The target is a TetR family transcriptional regulator from Sediminispirochaeta.

Target sequence: MSSRPLISACALKLFAERGYDAVGVQEIVDAAGITKPSLYHHFGSKKGLLEQLIAPLFQEVNEALARAASYHHDLPRNLDQAAACFFSFAEKQPLFSRLMLSMIHAPLKSEARLVVQPWLEEQYHTFENLFRLASGDHGNMKGRSKPFAATFLGMLHTYVSLFLDGNTDFDERVRHEAVRQFSYGIYS

Starting nanobody, numbered sequentially along the chain: QVQLVESGGGSVQAGGSLRLSCAASGVDKYNNLFGWFRQAPGKQREFVAAIWPFGVITYYADSVKGRFTITRDNAKNTMYLQMDSLKPEDTAVYYCNALDIREGDELYQYWGQGTQVTVSS

Modelled complex:
């Protein structure tokens, strides 16, 4: 049967449902109906499987965020578009989004946290740069780009968590209200 | 009830092209890995290609890489296999597959009935 796509899908499901650290290689190979040597042949290790699984998914969302955050003197548009693409990605990739949130909140030196860290830093850098550029047009924002980026990204992660738990939908009204509430704090 | 219906099979000369379609009903369009498998007479069923929801990741068997292209239309819940530069070795019954990876549900695979592809030399 197919090995790489099946192993990746089984691993994503198990990691998302139970957390990365709680899932052993044996459980993955049992779910996929393969052997440990087959998994190690394709991915090298459980860590290698995680890295190869998440890389194309993070590349997709982080590239979309970078495009949305391209500053052309319209910060409100950038914030709305970034939220729209992040929420749209979570709707399209719900298991990955749950795994992503679990890795971001994993213990600091855990394997999951170390693997996710460069991808998370890329997201922070994208928004830090956006707010730094916008501070050229909005003097009250000068020197505040790091906390703005952290707060905006934290808001995005929180709304994804609410969505995954069935506590919100991502309609246009929800998105606009979330961005509007954040924006009152940064323009004051 | 889940149904996978393949279409687009047929006969073609070597070097030709075909496009297979798989229309899915009753399958969640957000939490599926779609795939194509094939089985030649007297041989084991083998993997051909797979595609992640919304096309974010694709996989190909080495024997078809560069010649076949898998795509999906999530709005129609339909998957396609464009087969170019066909060889007699590509002659097989082609099966559509859906792997349900929904959170909270059991991992389950669905199969279509197959469509014949014949490539003559």
């Amino acid at each position: 049967m197919s090995s790489r796509p099946l192993i990746s899908a089984c691993a994503l499901k198990l990691f998302a449902e139970r957390g990365y650290d709680a899932v052993g290689v044996q459980e993955i190979v049992d779910a996929a109906g393969i052997t440990k040597p087959s998994l190690y042949h394709h991915f090298g290790s459980k860590k290698g499987l995680l890295e190869q699984l998440i890389a194309p998914l993070f590349q997709e969302v982080n590239e979309a965020l970078a495009r949305a955050a391209s500053y052309h003197h319209d910060l409100p548009r950038n914030l709305d578009q970034a939220a729209a693409c992040f929420f749209s990605f979570a709707e399209k990739q719900p298991l990955f989004s749950r795994l992503m949130l679990s890795m971001i909140h994993a213990p600091l030196k855990s394997e999951a946290r170390l693997v996710v860290q460069p991808w998370l830093e890329e997201q922070y850098h994208t928004f830090e740069n956006l707010f730094r550029l916008a501070s050229g047009d909005h003097g009250n924002m000068k020197g505040r780009s790091k906390p703005f980026a952290a707060t905006f990204l934290g808001m995005l992660h929180t709304y994804v968590s609410l969505f995954l738990d069935g506590n919100t939908d991502f309609d246009e009204r929800v998105r606009h209200e979330a961005v509007r509430q954040f924006s009152y704090g940064i323009y004051s | 009830q889940v149904q996978l219906v393949e279409s687009g099979g047929g006969s073609v000369q070597a070097g030709g092209s075909l496009r297979l379609s798989c229309a899915a009903s009753g399958v969640d369009k957000y939490n599926n890995l779609f795939g194509w498998f094939r089985q030649a007479p007297g041989k084991q069923r083998e993997f051909v290609a797979a595609i992640w929801p919304f096309g974010v990741i694709t996989y190909y068997a080495d024997s078809v890489k560069g010649r076949f292209t898998i795509t999906r239309d999530n709005a129609k819940n339909t998957m396609y296999l464009q087969m170019d530069s066909l060889k007699p070795e590509d002659t097989a019954v082609y099966y559509c597959n859906a792997l349900d990876i929904r959170e909270g549900d059991e991992l389950y695979q669905y199969w279509g009935q197959g469509t014949q592809v014949t490539v003559s030399s």

Every structure and outcome here is a computed prediction, and none has been measured in an experiment.

What happens when the first trial changes the binder's G to I at position 55? This CDR2 glycine has no steady contact with the target. Computed binding goes down against the starting design, which remains the reference for comparison. The isoleucine reaches the target's E60 and Q93, but the binder's V56 loses E60. The new side chain may simply displace its neighbour, and the loop may miss glycine's flexibility.

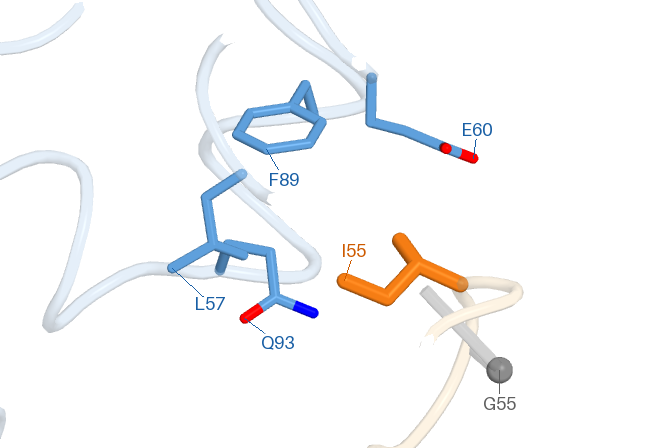
G to I at position 55 near the target's E60 and Q93, with the old side chain gray, the new one orange and target residues blue. Each close-up shows one of several predicted models, with close polar atoms joined by dashes; the description keeps to bonds found in a majority of the models.

How does E to Y at position 103 fare? In the binder's CDR3, this glutamate lies against the target's L95 and R98 and forms a salt bridge with R98. The variant ranks far lower than the reference, and no reliable binding arrangement emerges. Tyrosine is bulkier and uncharged, so the loss of the charge pairing is a likely cause.

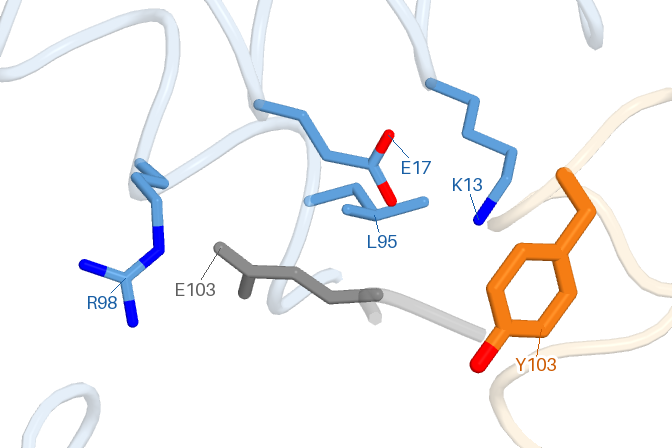
E to Y at position 103, overlaid on the reference pose, with the target's L95 and R98.

What does L to Q at position 99 do? The binder's leucine, also in CDR3, rests on the target's L6. Computed binding goes down sharply, and the nanobody cannot be placed with confidence. Glutamine is similar in size but ends in a polar amide, which probably makes a poor partner for a hydrophobic leucine.

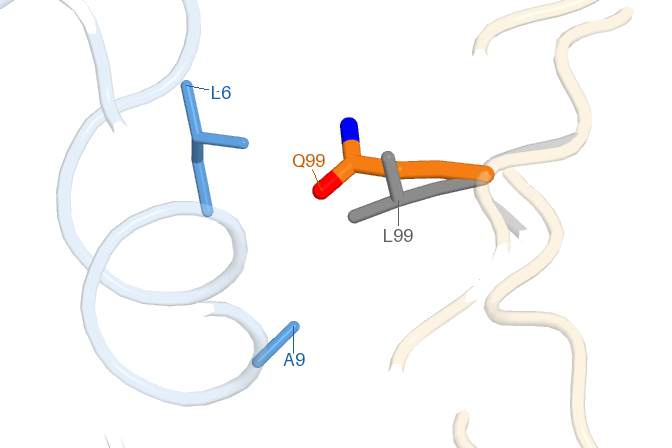
L to Q at position 99, overlaid on the reference pose, with the target's L6 and A9.

What follows from F to L at position 54? This CDR2 phenylalanine lies against the target's K92. The variant is expected to be a weaker binder than the reference. Leucine keeps K92 and adds the target's F89 and Q93, but the backbone hydrogen bond from the binder's P53 to Q93 disappears. A flat ring may suit the lysine's long carbon chain better, and touching more residues evidently does not ensure a better fit.

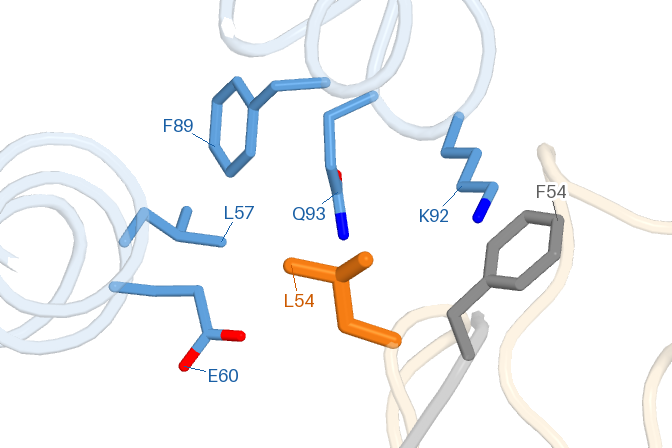
F to L at position 54 with the target's F89, K92 and Q93.

And Y to M at position 59? The binder's tyrosine, at the end of CDR2, touches the target's R4 and P5. This mutation ranks far below the reference and leaves the shape of the complex uncertain. Aromatic rings stack well against proline, and flexible methionine probably cannot supply that flat surface.

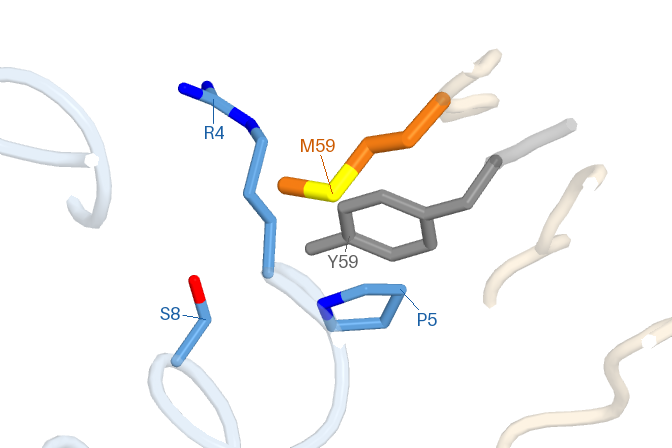
Y to M at position 59 with the target's R4, P5 and S8.

How does L to S at position 99 compare? The trial again replaces the binder leucine that meets the target's L6. A much weaker binder is expected, with no dependable model of the complex. Serine is small and glutamine is longer, but both are polar, which suggests that this spot needs a hydrophobic side chain.

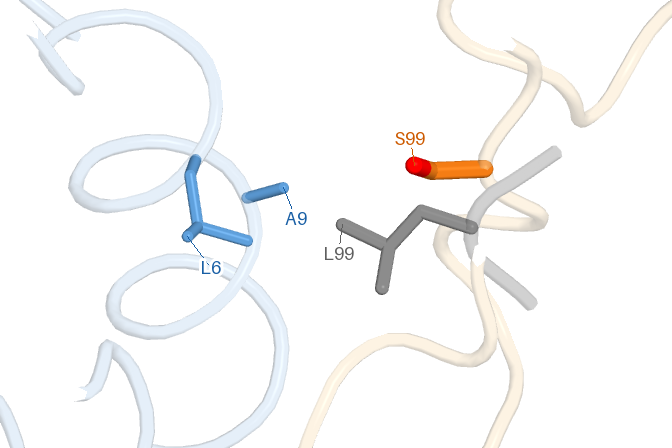
L to S at position 99 with the target's L6 and A9.

What is the effect of L to P at position 33? This CDR1 leucine sits against the target's P5. Computed binding goes down a long way, and the prediction finds no convincing pose. Proline has less reach and restricts the backbone, so it may both give up the contact and distort the end of the loop.

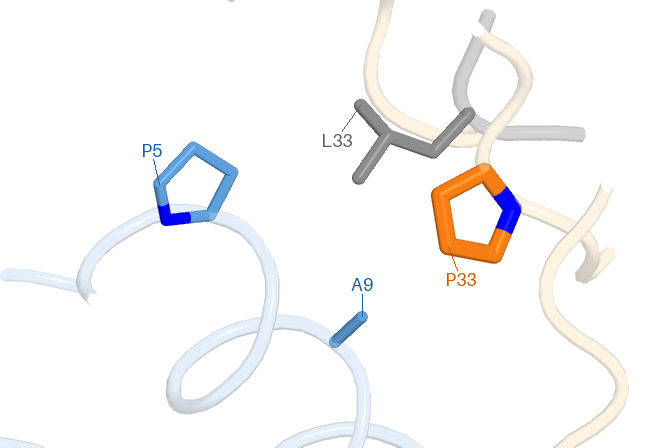
L to P at position 33 with the target's P5 and A9.

Where does Y to K at position 59 rank? The tyrosine being replaced is the binder's contact with the target's R4 and P5. The variant ranks much lower, and its placement on the target is unreliable. Lysine could be repelled by R4, but uncharged methionine also fares badly, so the missing ring is the simpler explanation for both.

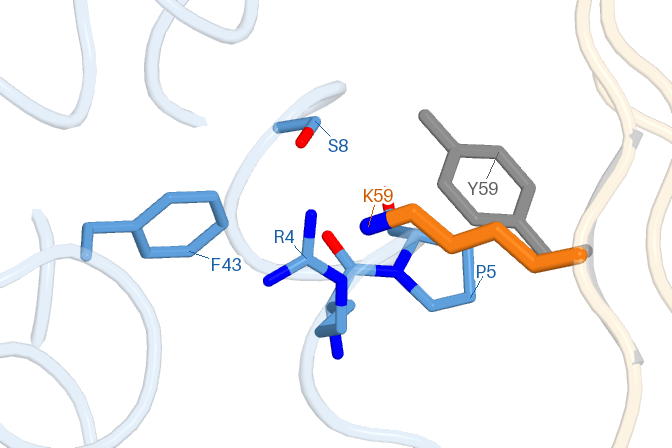
Y to K at position 59, overlaid on the reference pose, with the target's R4, P5 and S8.

What comes of L to F at position 33? In the reference, this binder leucine touches the target's P5. Computed binding goes down, though less than with proline. Phenylalanine covers the target's P5, L6 and A9, while the binder's V56 gains target Q93 and its Q109 gains target L6. However, the binder's A50 loses P5, suggesting that the larger ring pushes a close-fitting patch out of position.

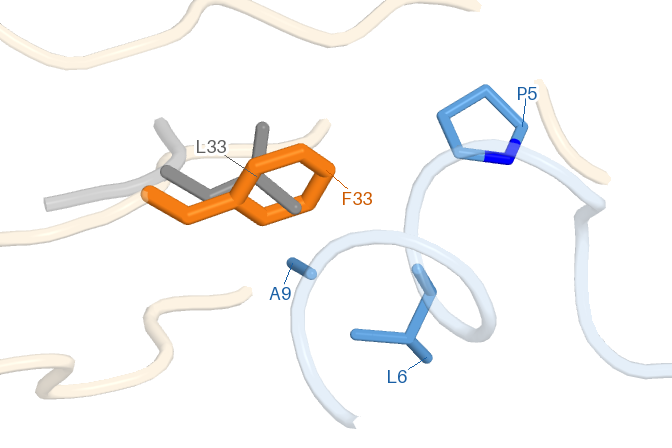
L to F at position 33 with the target's P5, L6 and A9.

How does the design respond to P to R at position 53? This CDR2 proline makes a backbone hydrogen bond to the target's Q93. The result is expected to be a far weaker binder, and no pose can be trusted. Proline may hold the loop in shape, whereas arginine loosens it and brings a bulky positive group near the target's K92.

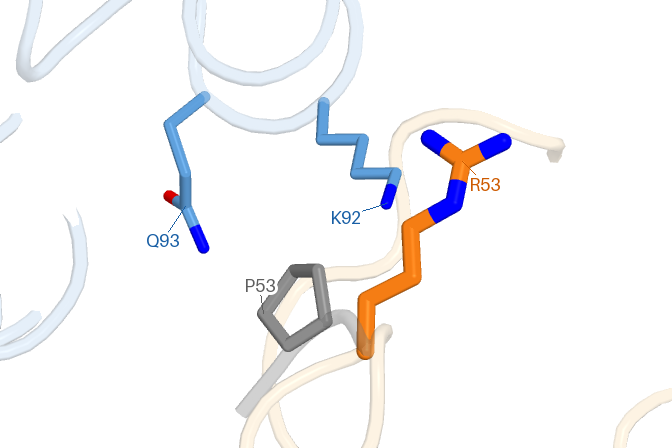
P to R at position 53 with the target's K92 and Q93.

What about W to S at position 52? The binder's CDR2 tryptophan lies against the target's S8, A9, L12 and L53, and hydrogen bonds to Q93. Computed binding goes down steeply, with no well-defined complex. Serine is probably far too small to fill this largely hydrophobic hollow or to reach the same hydrogen bond partner.

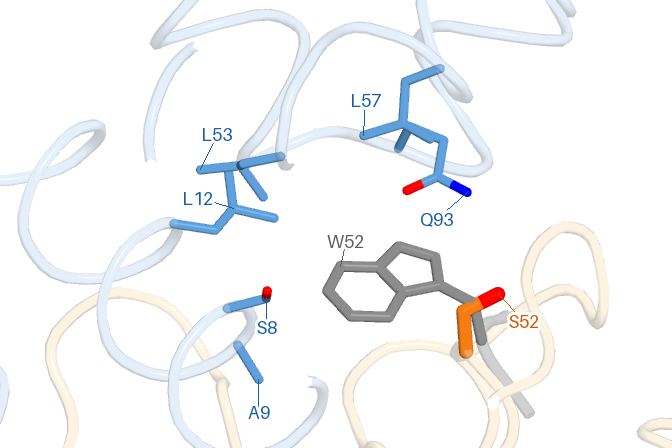
W to S at position 52 with the target's S8, A9, L12, L53 and Q93.

What does the trial of L to K at position 33 show? Once more, the starting point is the binder leucine beside the target's P5. The variant ranks far lower and has no credible placement. Burying a charge in this nonpolar patch is probably costly. Together with proline and phenylalanine, lysine points to a need for both leucine's size and its hydrophobic character.

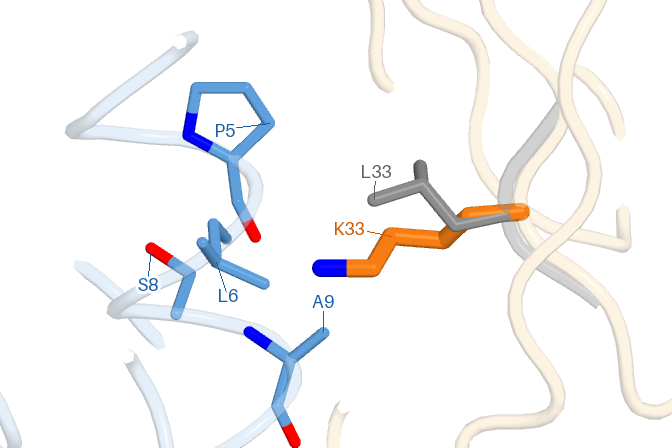
L to K at position 33, overlaid on the reference pose, with the target's P5, L6 and A9.

What happens with L to I at position 107? This CDR3 leucine rests against the target's C10 and K13. Computed binding goes up, and the variant becomes the reference, carrying I107 forward. Isoleucine touches the same residues, so the visible changes lie elsewhere. The binder's Y30 gains target P94, its N31 gains target L95, and its I101 forms a backbone hydrogen bond to K13, although its P53 loses the bond to Q93. Branching closer to the backbone may settle CDR3 in a way that seats the whole nanobody better.

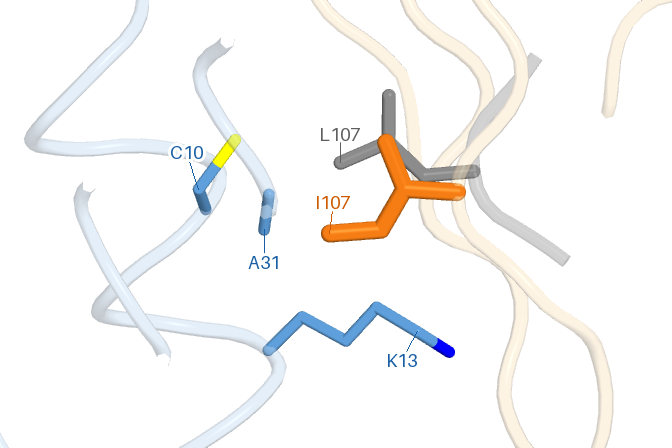
L to I at position 107 with the target's C10, K13 and A31.

How does I to S at position 101 turn out? This CDR3 isoleucine touches the target's A9, K13 and L95, and its backbone hydrogen bonds to K13. Against the new reference, a far weaker binder is expected, and the pose is unresolved. Serine could in principle keep the backbone bond, so the likelier loss is a hydrophobic side chain that fits between these target residues.

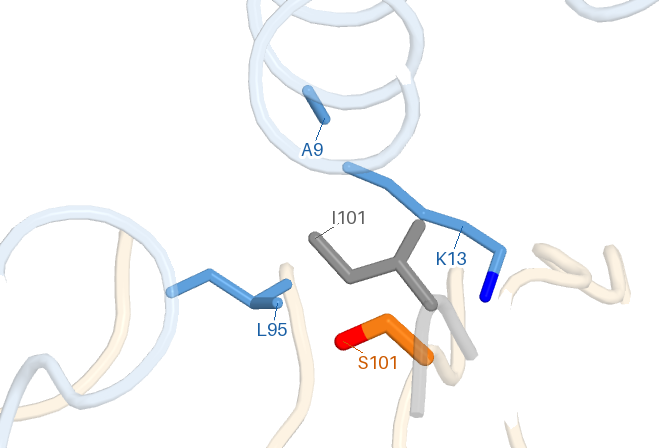
I to S at position 101, overlaid on the reference pose, with the target's A9, K13 and L95.

What results from V to D at position 56? In the reference, this CDR2 valine lies against the target's E60. The mutation ranks lower and is dropped. Aspartate makes no lasting contact with the target, and the binder's Y30 loses target P94. Repulsion between the aspartate and E60, both negative, is a plausible cause.

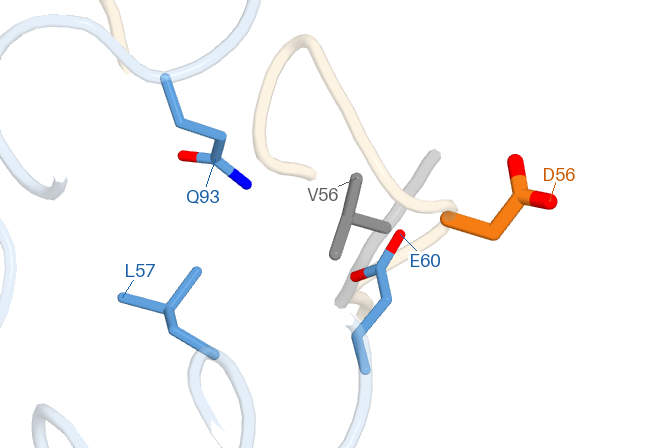
V to D at position 56 with the target's L57, E60 and Q93.

And what of F to Y at position 54? The binder's phenylalanine still lies against the target's K92. This variant is expected to be a stronger binder and becomes the reference, with both Y54 and I107. Tyrosine keeps K92, the binder's W52 regains target S8, and its P53 recovers the backbone hydrogen bond to Q93. A close approach of like charges, between binder E103 and target E17, also eases. Unlike leucine, tyrosine preserves the ring, and its hydroxyl may suit these polar surroundings, though no new bond from that group explains the gain.

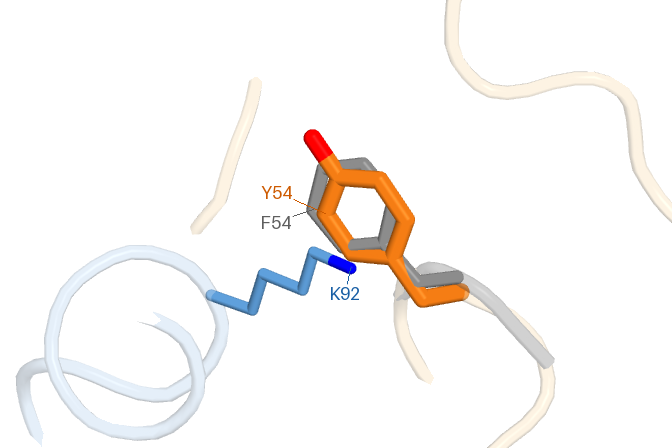
F to Y at position 54 with the target's K92.

What does I to W at position 101 bring? The binder's isoleucine sits among the target's A9, K13 and L95. Computed binding goes down heavily from the reference, and no confident arrangement is found. Tryptophan is hydrophobic but probably too large. Since small, polar serine also ranks far lower, the space seems to call for a medium-sized nonpolar side chain.

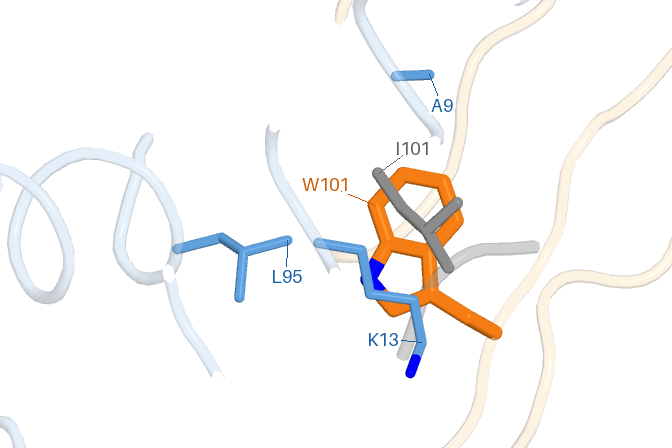
I to W at position 101 with the target's A9, K13 and L95.

How does I to V at position 107 perform? The binder's isoleucine touches the target's C10 and K13. The variant ranks far below the reference, with its position on the target left in doubt. Valine has the same branching but is a carbon shorter than isoleucine or leucine, so it may fall short of the target surface. The contacts alone do not explain so large a drop.

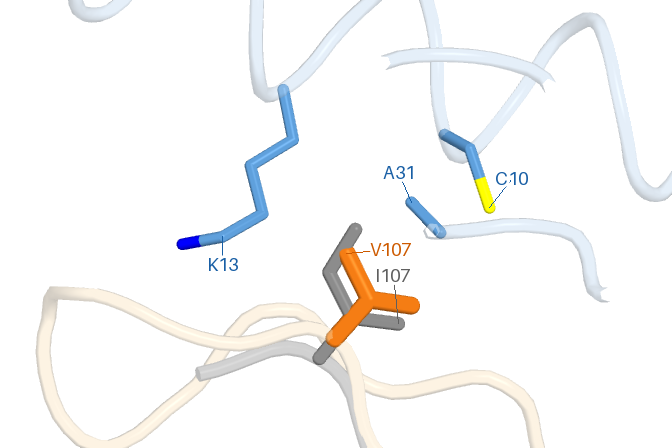
I to V at position 107, overlaid on the reference pose, with the target's C10, K13 and A31.

Which design is best overall? It carries L to I at position 107 and F to Y at position 54, ranks far higher than the start, and has a confidently predicted interface.

Final sequence: QVQLVESGGGSVQAGGSLRLSCAASGVDKYNNLFGWFRQAPGKQREFVAAIWPYGVITYYADSVKGRFTITRDNAKNTMYLQMDSLKPEDTAVYYCNALDIREGDEIYQYWGQGTQVTVSS

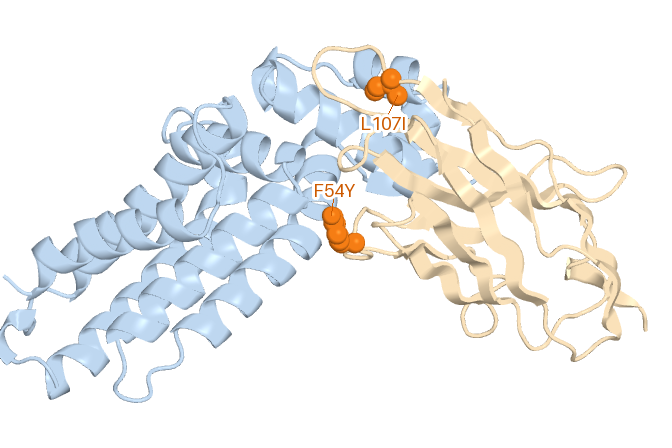
The whole final complex, with the target pale blue, the binder pale orange and the side chains that differ from the start as orange spheres.

What does this target want from a binder? The predictions favor closely fitted hydrophobic side chains along the target helix running from P5 to K13. On the binder, that means leucine at 33 against P5 and A9, leucine at 99 against L6, isoleucine at 101 among A9, K13 and L95, and isoleucine at 107 against C10 and K13. They also favor aromatic rings in CDR2: W52 against the target's S8, A9 and L12, Y59 against its P5, and Y54 against its K92.

Among polar contacts, the predictions favor keeping the salt bridge from binder E103 to target R98. The modelled complex also has backbone hydrogen bonds from CDR3 to the target's K13 and E17, and from binder P53 to target Q93. Keeping P53, G55 and an uncharged V56 appears to suit CDR2.

The changes to avoid, by these predictions, are polar or charged side chains at the binder's hydrophobic positions, loss of its aromatic rings, a negative charge facing the target's E60, extra bulk at 33, 55 or 101, and a shorter side chain at 107. The mutations that raise computed binding are both conservative, keeping their existing contacts while the interface around them adjusts.